The target was an HTH LytTR-type domain-containing protein from Prevotellaceae.

Target sequence: MDKKYILLSNSNTLIKIPIECLVCIMSDGSYSIVSLIDRTTYTFSFNLHSFEIFLESQLGLESQKFIRVGKSLIVNSEYIFSIDIQKQEIVLSDHEMRIKLHQKASKEALKELKSIIEESINKKRIKI

Starting minibinder sequence: ESFFFRGFRRRNRLLRKGLEIFIEEGSEKADATMKKNGFSEEMRKSVLKLTPEEAKEKIASLLI

This is the structural model for those sequences.
Amino acid sequence: MDKKYILLSNSNTLIKIPIECLVCIMSDGSYSIVSLIDRTTYTFSFNLHSFEIFLESQLGLESQKFIRVGKSLIVNSEYIFSIDIQKQEIVLSDHEMRIKLHQKASKEALKELKSIIEESINKKRIKI
Amino acid sequence: ESFFFRGFRRRNRLLRKGLEIFIEEGSEKADATMKKNGFSEEMRKSVLKLTPEEAKEKIASLLI
């Protein structure tokens, strides 16, 4: 498997993040907070729209696994563990359940994300 | 309202079409179609690097 990574920097820091380690990016309105699989976080001053541009420009096709969920969240779809619309909660976890991140998102955003995932499952079950 | 999801659905549909054109009609046609549909140079490069078999695998792995 090709090792794919994203480079992020600010005035004091350069970080090279393998995409399989990137779990989610959350906006608190002023900053974007990147969460990695080892539970470390990194904070940047650019917004989530800029992050979407960075992901596509650096990763090409691999950027498609990252999904914008409402105004405040980008998730790595490979880490989606559960969606609870009523609790306004998405849980992100790895295959070995070593990490569980609970993130908030609107009911509308979670309903649409759940619908997208269900459509994908149905397409894969259709033979042709 | 899910402005972001409408863009996501549209972009995934167009990407799937670009990959299908790559498999069926070749790299020149796929690149031109994807450029017309607004895909960045890096996205188009990553499609054009694929073998047809890899492109089929990418289509199967798309979320939508």

Every structure and binding outcome described here was predicted by computation, not measured.

## Mutant 1: Phe4Met and Phe5Ala

Phe4Met and Phe5Ala, in the binder's first helix, left predicted binding essentially unchanged. Phe4 had rested against target Arg68, Gly70 and Lys71, whereas methionine found no stable partner. Phe5 had covered target Val69, Ala109, Glu112, Leu113 and Ile116, of which alanine reached only Glu112. The contacts did not explain why losing so much packing cost so little. The starting sequence remained the working design.

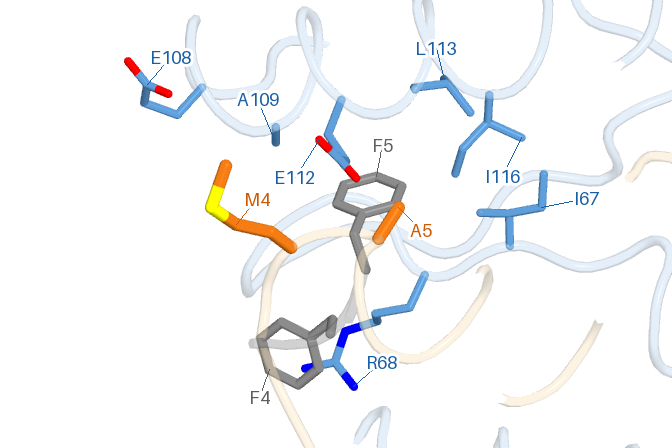
Phe4Met and Phe5Ala near target Arg68, Glu112, Leu113 and Ile116, with old side chains in gray, new ones in orange and target residues in blue. In every panel, a dashed line is a polar contact in that particular model; the description keeps to bonds found in a majority of the models.

## Mutant 2: Gly7Arg

Gly7Arg, also in helix 1, gave a better predicted binder and was carried forward. Glycine had made no lasting contact, but arginine formed a salt bridge with target Glu52. That attraction probably outweighed the cost of bringing a positive charge close to target Arg68. Elsewhere, binder Lys58 lost its salt bridge to target Glu62.

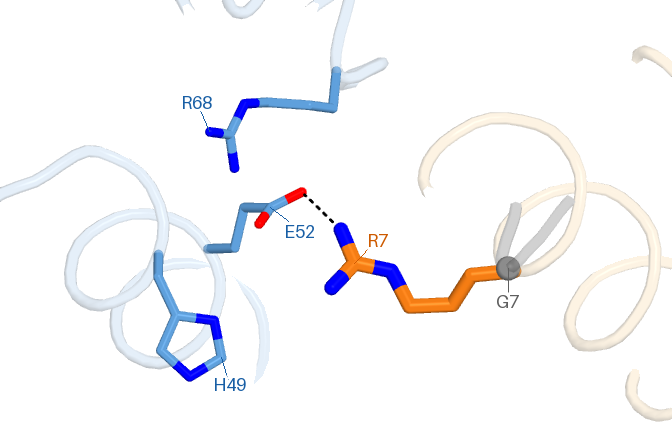
Gly7Arg with target His49, Glu52 and Arg68.

## Mutant 3: Phe4Ala

With Phe4Ala, predicted binding was reduced. The phenyl ring had lain across target Arg68, Gly70 and Lys71, while alanine's methyl group only grazed Arg68. Arginine and lysine have long hydrocarbon stems on which a ring can rest, and losing that packing may have been the cost here, although mutant 1 had tolerated a similar loss. Phe4 stayed.

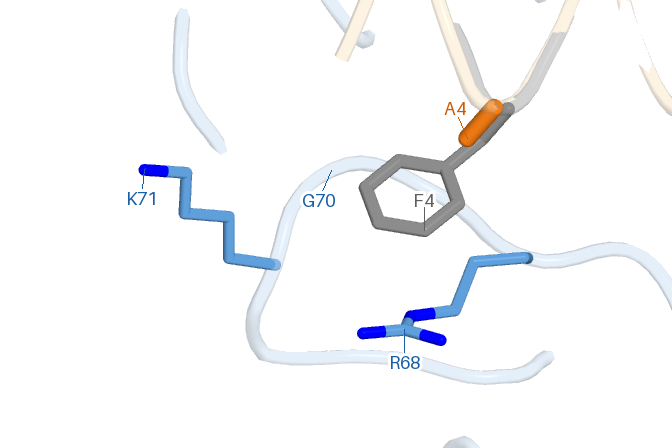
Phe4Ala beside target Arg68, Gly70 and Lys71.

## Mutant 4: Lys58Glu

Lys58Glu, a charge reversal in helix 4, came out ahead in the prediction and joined the working design. Both side chains leaned on target Leu61, so the local contact offered no clear explanation. The gains appeared elsewhere, as hydrogen bonds from binder Glu1 to target Ser106 and from the backbone of binder Ser40 to target Glu56, perhaps reflecting a small shift in how the binder sat.

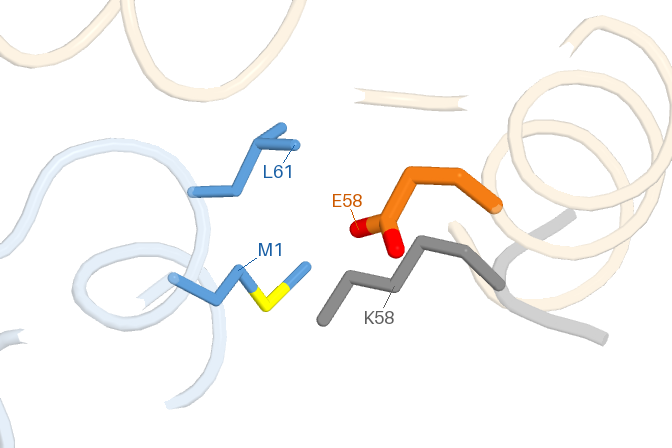
Lys58Glu with target Met1 and Leu61.

## Mutant 5: Phe4Leu

The predicted effect of Phe4Leu was negative, and it was not kept. Leucine still met target Arg68, Gly70 and Lys71, but a branched side chain may have fitted that surface less well than a flat ring. Other changes were mixed: binder Arg9 gained a salt bridge with target Glu112, while binder Glu1 approached the similarly charged target Glu108.

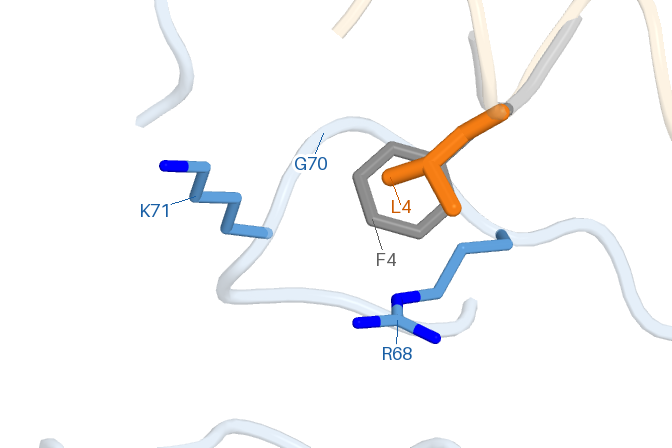
Phe4Leu beside target Arg68, Gly70 and Lys71.

## Mutant 6: Phe4Tyr and Phe5Tyr

The modelled interface improved with Phe4Tyr and Phe5Tyr, and both were adopted. Tyr4 preserved the ring's packing and added a hydrogen bond to target Arg68, illustrating how tyrosine can serve a partly polar surface. Tyr5 stayed against target Glu112 and Ile116 but left Ala109 and Leu113. The binder's backbone also gained hydrogen bonds, from Ser2 to target Glu112 and from Ile59 and Leu62 to target Lys123. Neither substitution could be credited alone.

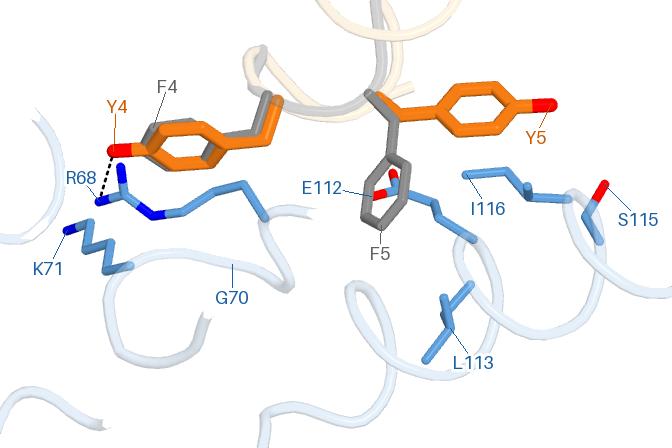
Phe4Tyr and Phe5Tyr among target Arg68, Gly70, Lys71, Glu112 and Ile116.

## Mutant 7: Leu62Glu and Ile64Glu

Leu62Glu and Ile64Glu, in the binder's C-terminal loop, produced a far poorer predicted binder and were discarded. The backbone of Leu62 had hydrogen-bonded to target Lys123, and Ile64 had lain against target Ile116 and Glu119. The mutant could not be placed reliably on the target, so its contacts were unknown. Exchanging hydrophobic side chains for acids near Ile116 and Glu119 may have unsettled the loop.

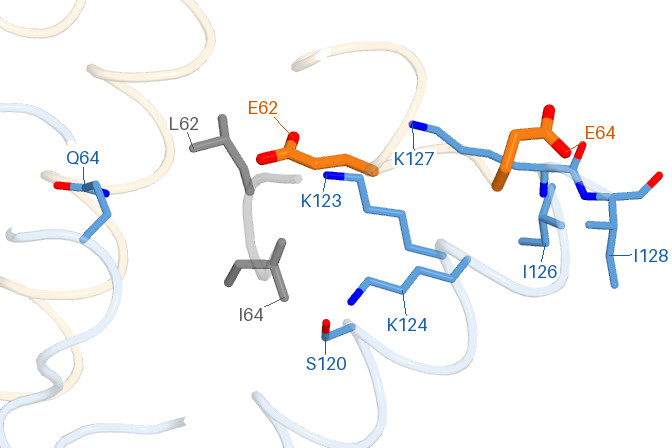
Leu62Glu and Ile64Glu, overlaid on the working design's pose, near target Gln64, Ser120, Lys123 and Lys127.

## Mutant 8: Ile64Val

Ile64Val made no appreciable difference to predicted binding. Valine, also branched and hydrophobic but a carbon smaller, maintained the contacts with target Ile116 and Glu119. Backbone hydrogen bonds from binder Ile59 to target Lys123 and from binder Leu63 to target Ser120 disappeared without evident cost. The working design retained isoleucine.

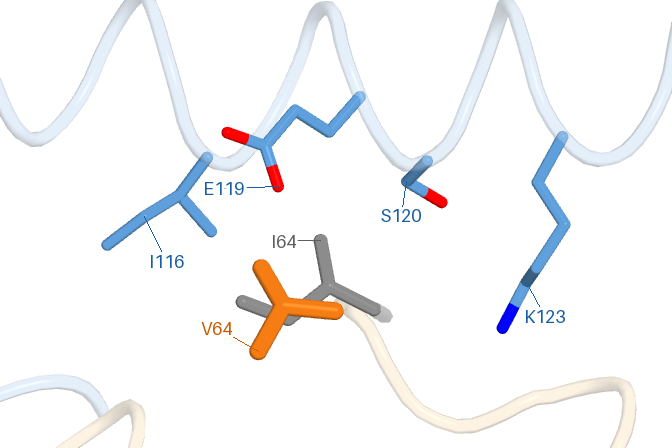
Ile64Val with target Ile116, Glu119, Ser120 and Lys123.

## Mutant 9: Ser40Asp

Ser40Asp, in the loop before helix 3, sharply reduced predicted binding. Serine had nestled against target Glu56, hydrogen-bonding to it through both backbone and side chain. No trustworthy arrangement of the mutant complex emerged, but chemistry suggested a cause: aspartate replaced a hydroxyl donor with a negative charge that would repel Glu56. Serine was kept.

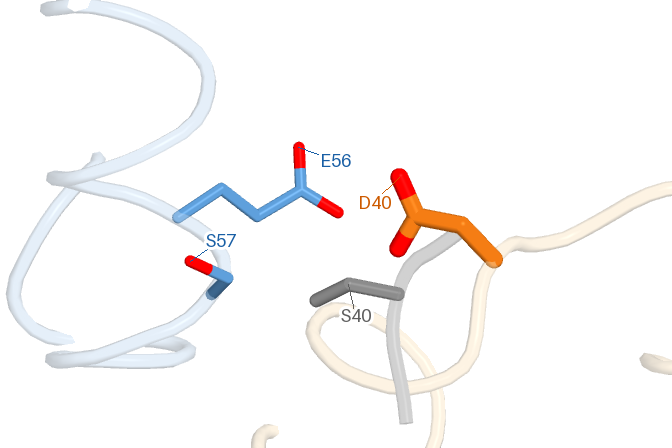
Ser40Asp, overlaid on the working design's pose, beside target Glu56 and Ser57.

## Mutant 10: Thr33Tyr and Leu63Tyr

Thr33Tyr and Leu63Tyr together improved predicted binding, and this mutant became the working design. In the C-terminal loop, Leu63 had sat against target Ile67, Ile116 and Ser120. Tyrosine held those contacts and reached target Ser77 with a hydrogen bond, suiting a hydrophobic patch with a polar edge. Position 33, in helix 2, had no persistent target contact before or after. Tyr63 was therefore the likelier contributor, though it was not tested separately.

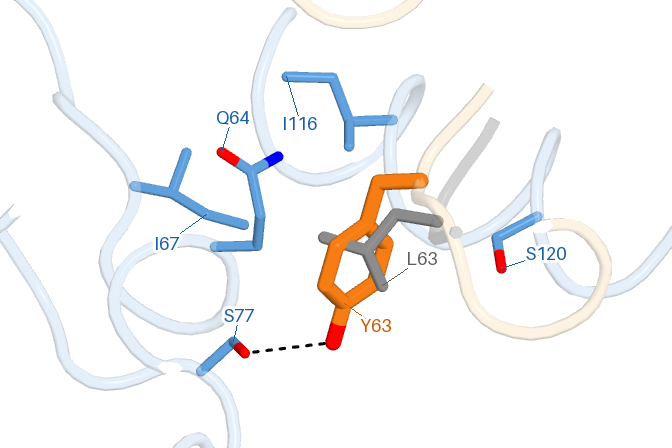
Leu63Tyr among target Gln64, Ile67, Ser77, Ile116 and Ser120.

## Mutant 11: Leu50Gln and Ile59Lys

Leu50Gln and Ile59Lys came out far behind in the prediction and were dropped. Leu50, in the loop after helix 3, had helped cover target Leu61, and the backbone of Ile59, in helix 4, had hydrogen-bonded to target Lys123. The mutant's placement was too uncertain to read contacts from. A polar amide beside Leu61, a positive charge near Lys123 or a disturbed binder fold could each have been responsible.

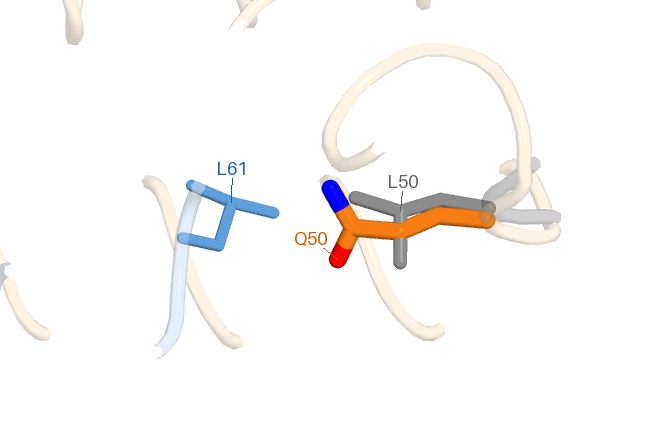
Leu50Gln, overlaid on the working design's pose, beside target Leu61.

## Mutant 12: Arg7His and Ile64Glu

The modelled interface deteriorated with Arg7His and Ile64Glu, so neither was retained. Histidine, shorter and mostly uncharged, lost the salt bridge to target Glu52, and binder Tyr4 lost its hydrogen bond to target Arg68. Ile64 had by now only skimmed target Glu119 and Lys123, and its glutamate replacement formed a salt bridge with Lys123. That gain apparently failed to offset the losses in helix 1.

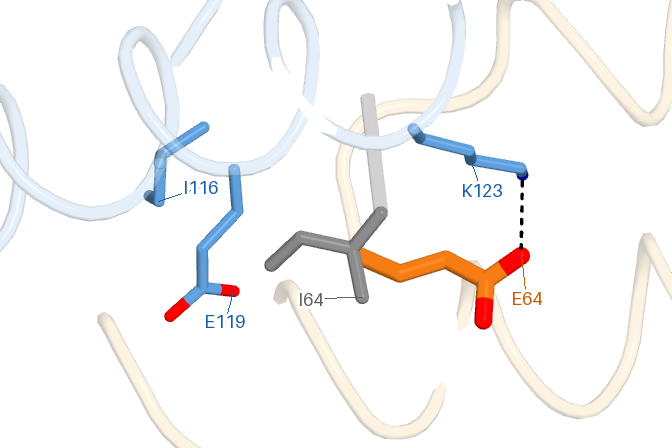
Ile64Glu with target Ile116, Glu119 and Lys123.

## Mutant 13: Glu58Asp

Glu58Asp gave a poorer predicted binder, and glutamate stayed. The charge was the same, but aspartate, shorter by a methylene group, scarcely reached target Leu61, on which glutamate had rested. Read alongside mutant 4, this suggested that the position benefited from adequate length as well as an acidic group.

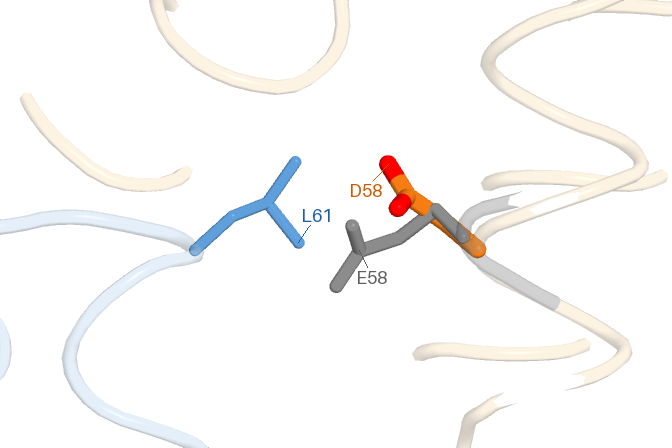
Glu58Asp beside target Leu61.

## Mutant 14: Asn12Thr and Leu62Trp

The predicted effect of Asn12Thr with Leu62Trp was strongly negative, and the pair was set aside. Asn12, in helix 1, had hydrogen-bonded to target Gln64, which threonine merely brushed. Trp62 settled against that same glutamine, and the position's backbone bond to target Lys123 vanished. Binder Ser2 and Tyr4 also lost their hydrogen bonds to target Glu112 and Arg68, respectively. These widespread polar losses probably mattered, but could not be assigned to either substitution.

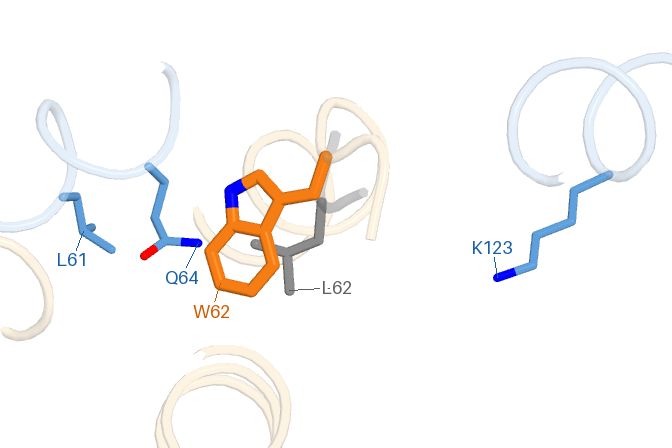
Leu62Trp with target Leu61, Gln64 and Lys123.

## Mutant 15: Glu42Arg and Leu50Ile

Predicted binding was reduced by Glu42Arg and Leu50Ile, and neither was adopted. In helix 3, Glu42 had run along target Ser57, Gln58 and Leu59; arginine gave up Leu59 but hydrogen-bonded to the backbone of Gln58. Ile50, branching closer to the backbone than leucine, made only marginal contact with target Leu61. Looser packing on these target leucines was a plausible cause, with each substitution's share unresolved.

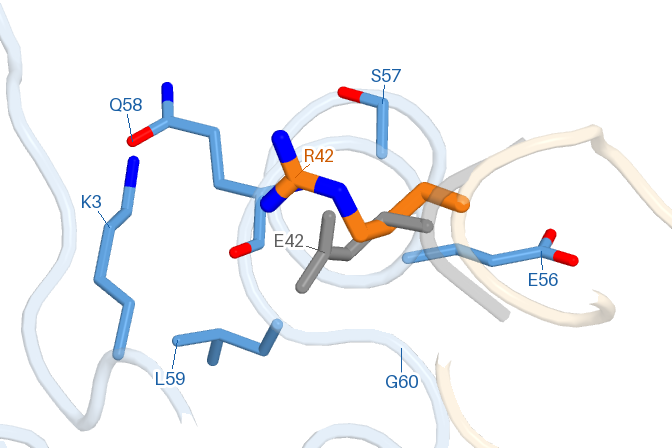
Glu42Arg along target Glu56, Ser57, Gln58, Leu59 and Gly60.

## Mutant 16: Arg7Leu

Arg7Leu yielded a much poorer predicted binder. Leucine could not pair with target Glu52 and found no other stable contact, and binder Tyr4 again lost its hydrogen bond to target Arg68. Removing the positive charge near Arg68 evidently did not compensate. Together with the glycine and histidine results, this pointed to the salt bridge as arginine's main contribution, and Arg7 remained.

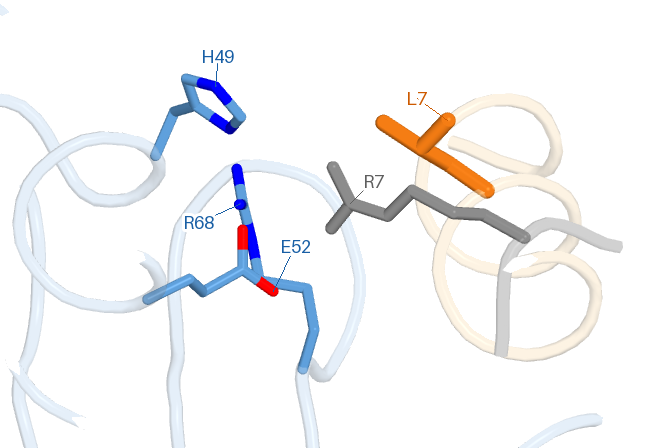
Arg7Leu with target His49, Glu52 and Arg68.

## Mutant 17: Lys49Ala

Lys49Ala, in helix 3, came out about level in the prediction. Neither lysine nor alanine engaged the target consistently, and both are comfortable in helices, which probably explained the indifference. The working design was left as it was.

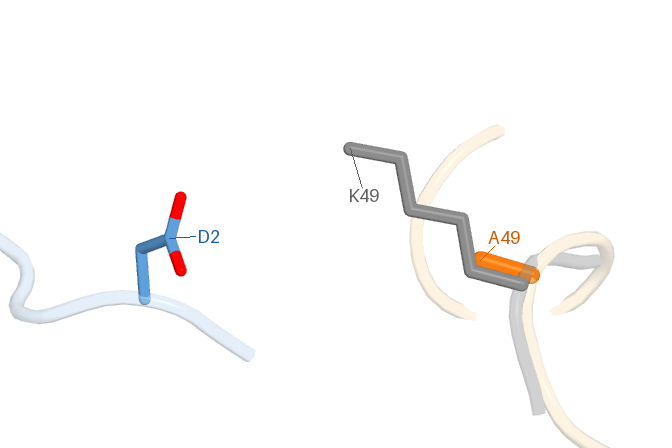
Lys49Ala with target Asp2.

## Mutant 18: Ile64Val

Ile64Val, now on the background containing Tyr33 and Tyr63, again left predicted binding about the same and was not taken up. Either side chain made only glancing contact with target Glu119 and Lys123, so there was presumably little to lose. A new contact between binder Ala60 and target Lys127 brought no clear benefit.

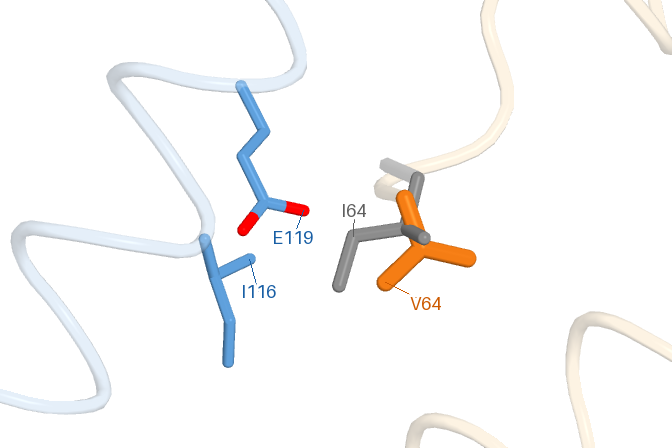
Ile64Val beside target Ile116 and Glu119.

## The final design

Mutant 10 was the best design overall, carrying Phe4Tyr, Phe5Tyr, Gly7Arg, Thr33Tyr, Lys58Glu and Leu63Tyr. It was a far better predicted binder than the starting sequence, and its interface was modelled with confidence.

Final sequence: ESFYYRRFRRRNRLLRKGLEIFIEEGSEKADAYMKKNGFSEEMRKSVLKLTPEEAKEEIASLYI

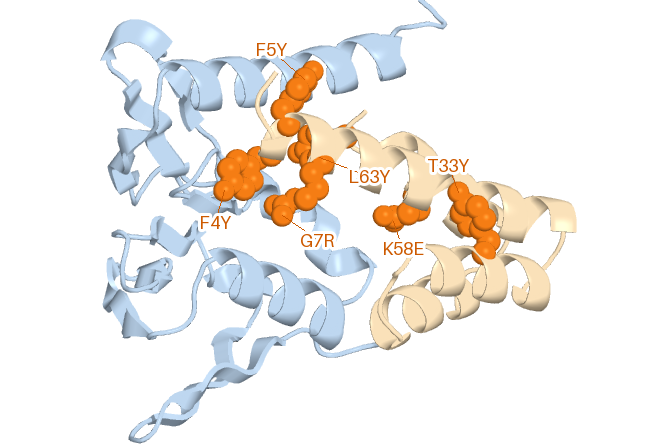
The whole final complex, with the target in pale blue, the binder in pale orange and side chains that differ from the start as orange spheres.

## What the predictions favored

In the binder's first helix, the predictions favored arginine at position 7, long enough and suitably charged to pair with target Glu52. At position 4, an aromatic ring over target Arg68, Gly70 and Lys71 did better than alanine or leucine. Tyrosines at 4 and 5 did best, although removing both rings from the starting design was tolerated. Binder Phe8, against target Ile67 and Ile116, and binder Arg11, paired with target Glu56, also belonged to the interface but were never varied.

Around target Leu61, the favored design had a hydrophobic collar of binder Leu15, Met43, Val47 and Leu50, joined by glutamate rather than lysine or aspartate at 58. It offered uncharged hydrogen-bonding groups to polar partners, with binder Ser40 meeting target Glu56 and binder Asn12 meeting target Gln64. Binder Tyr63 combined both kinds of chemistry, covering target Ile67 and Ile116 while bonding to Ser77. The evidence for positions 5, 12, 50 and 63 came only from paired substitutions.

The clearest things to avoid were aspartate at binder position 40 and the loss of Arg7. The predictions also strongly disfavored the pairs Leu62Glu with Ile64Glu, Leu50Gln with Ile59Lys, and Asn12Thr with Leu62Trp, whereas they tolerated alanine at 49 and valine at 64.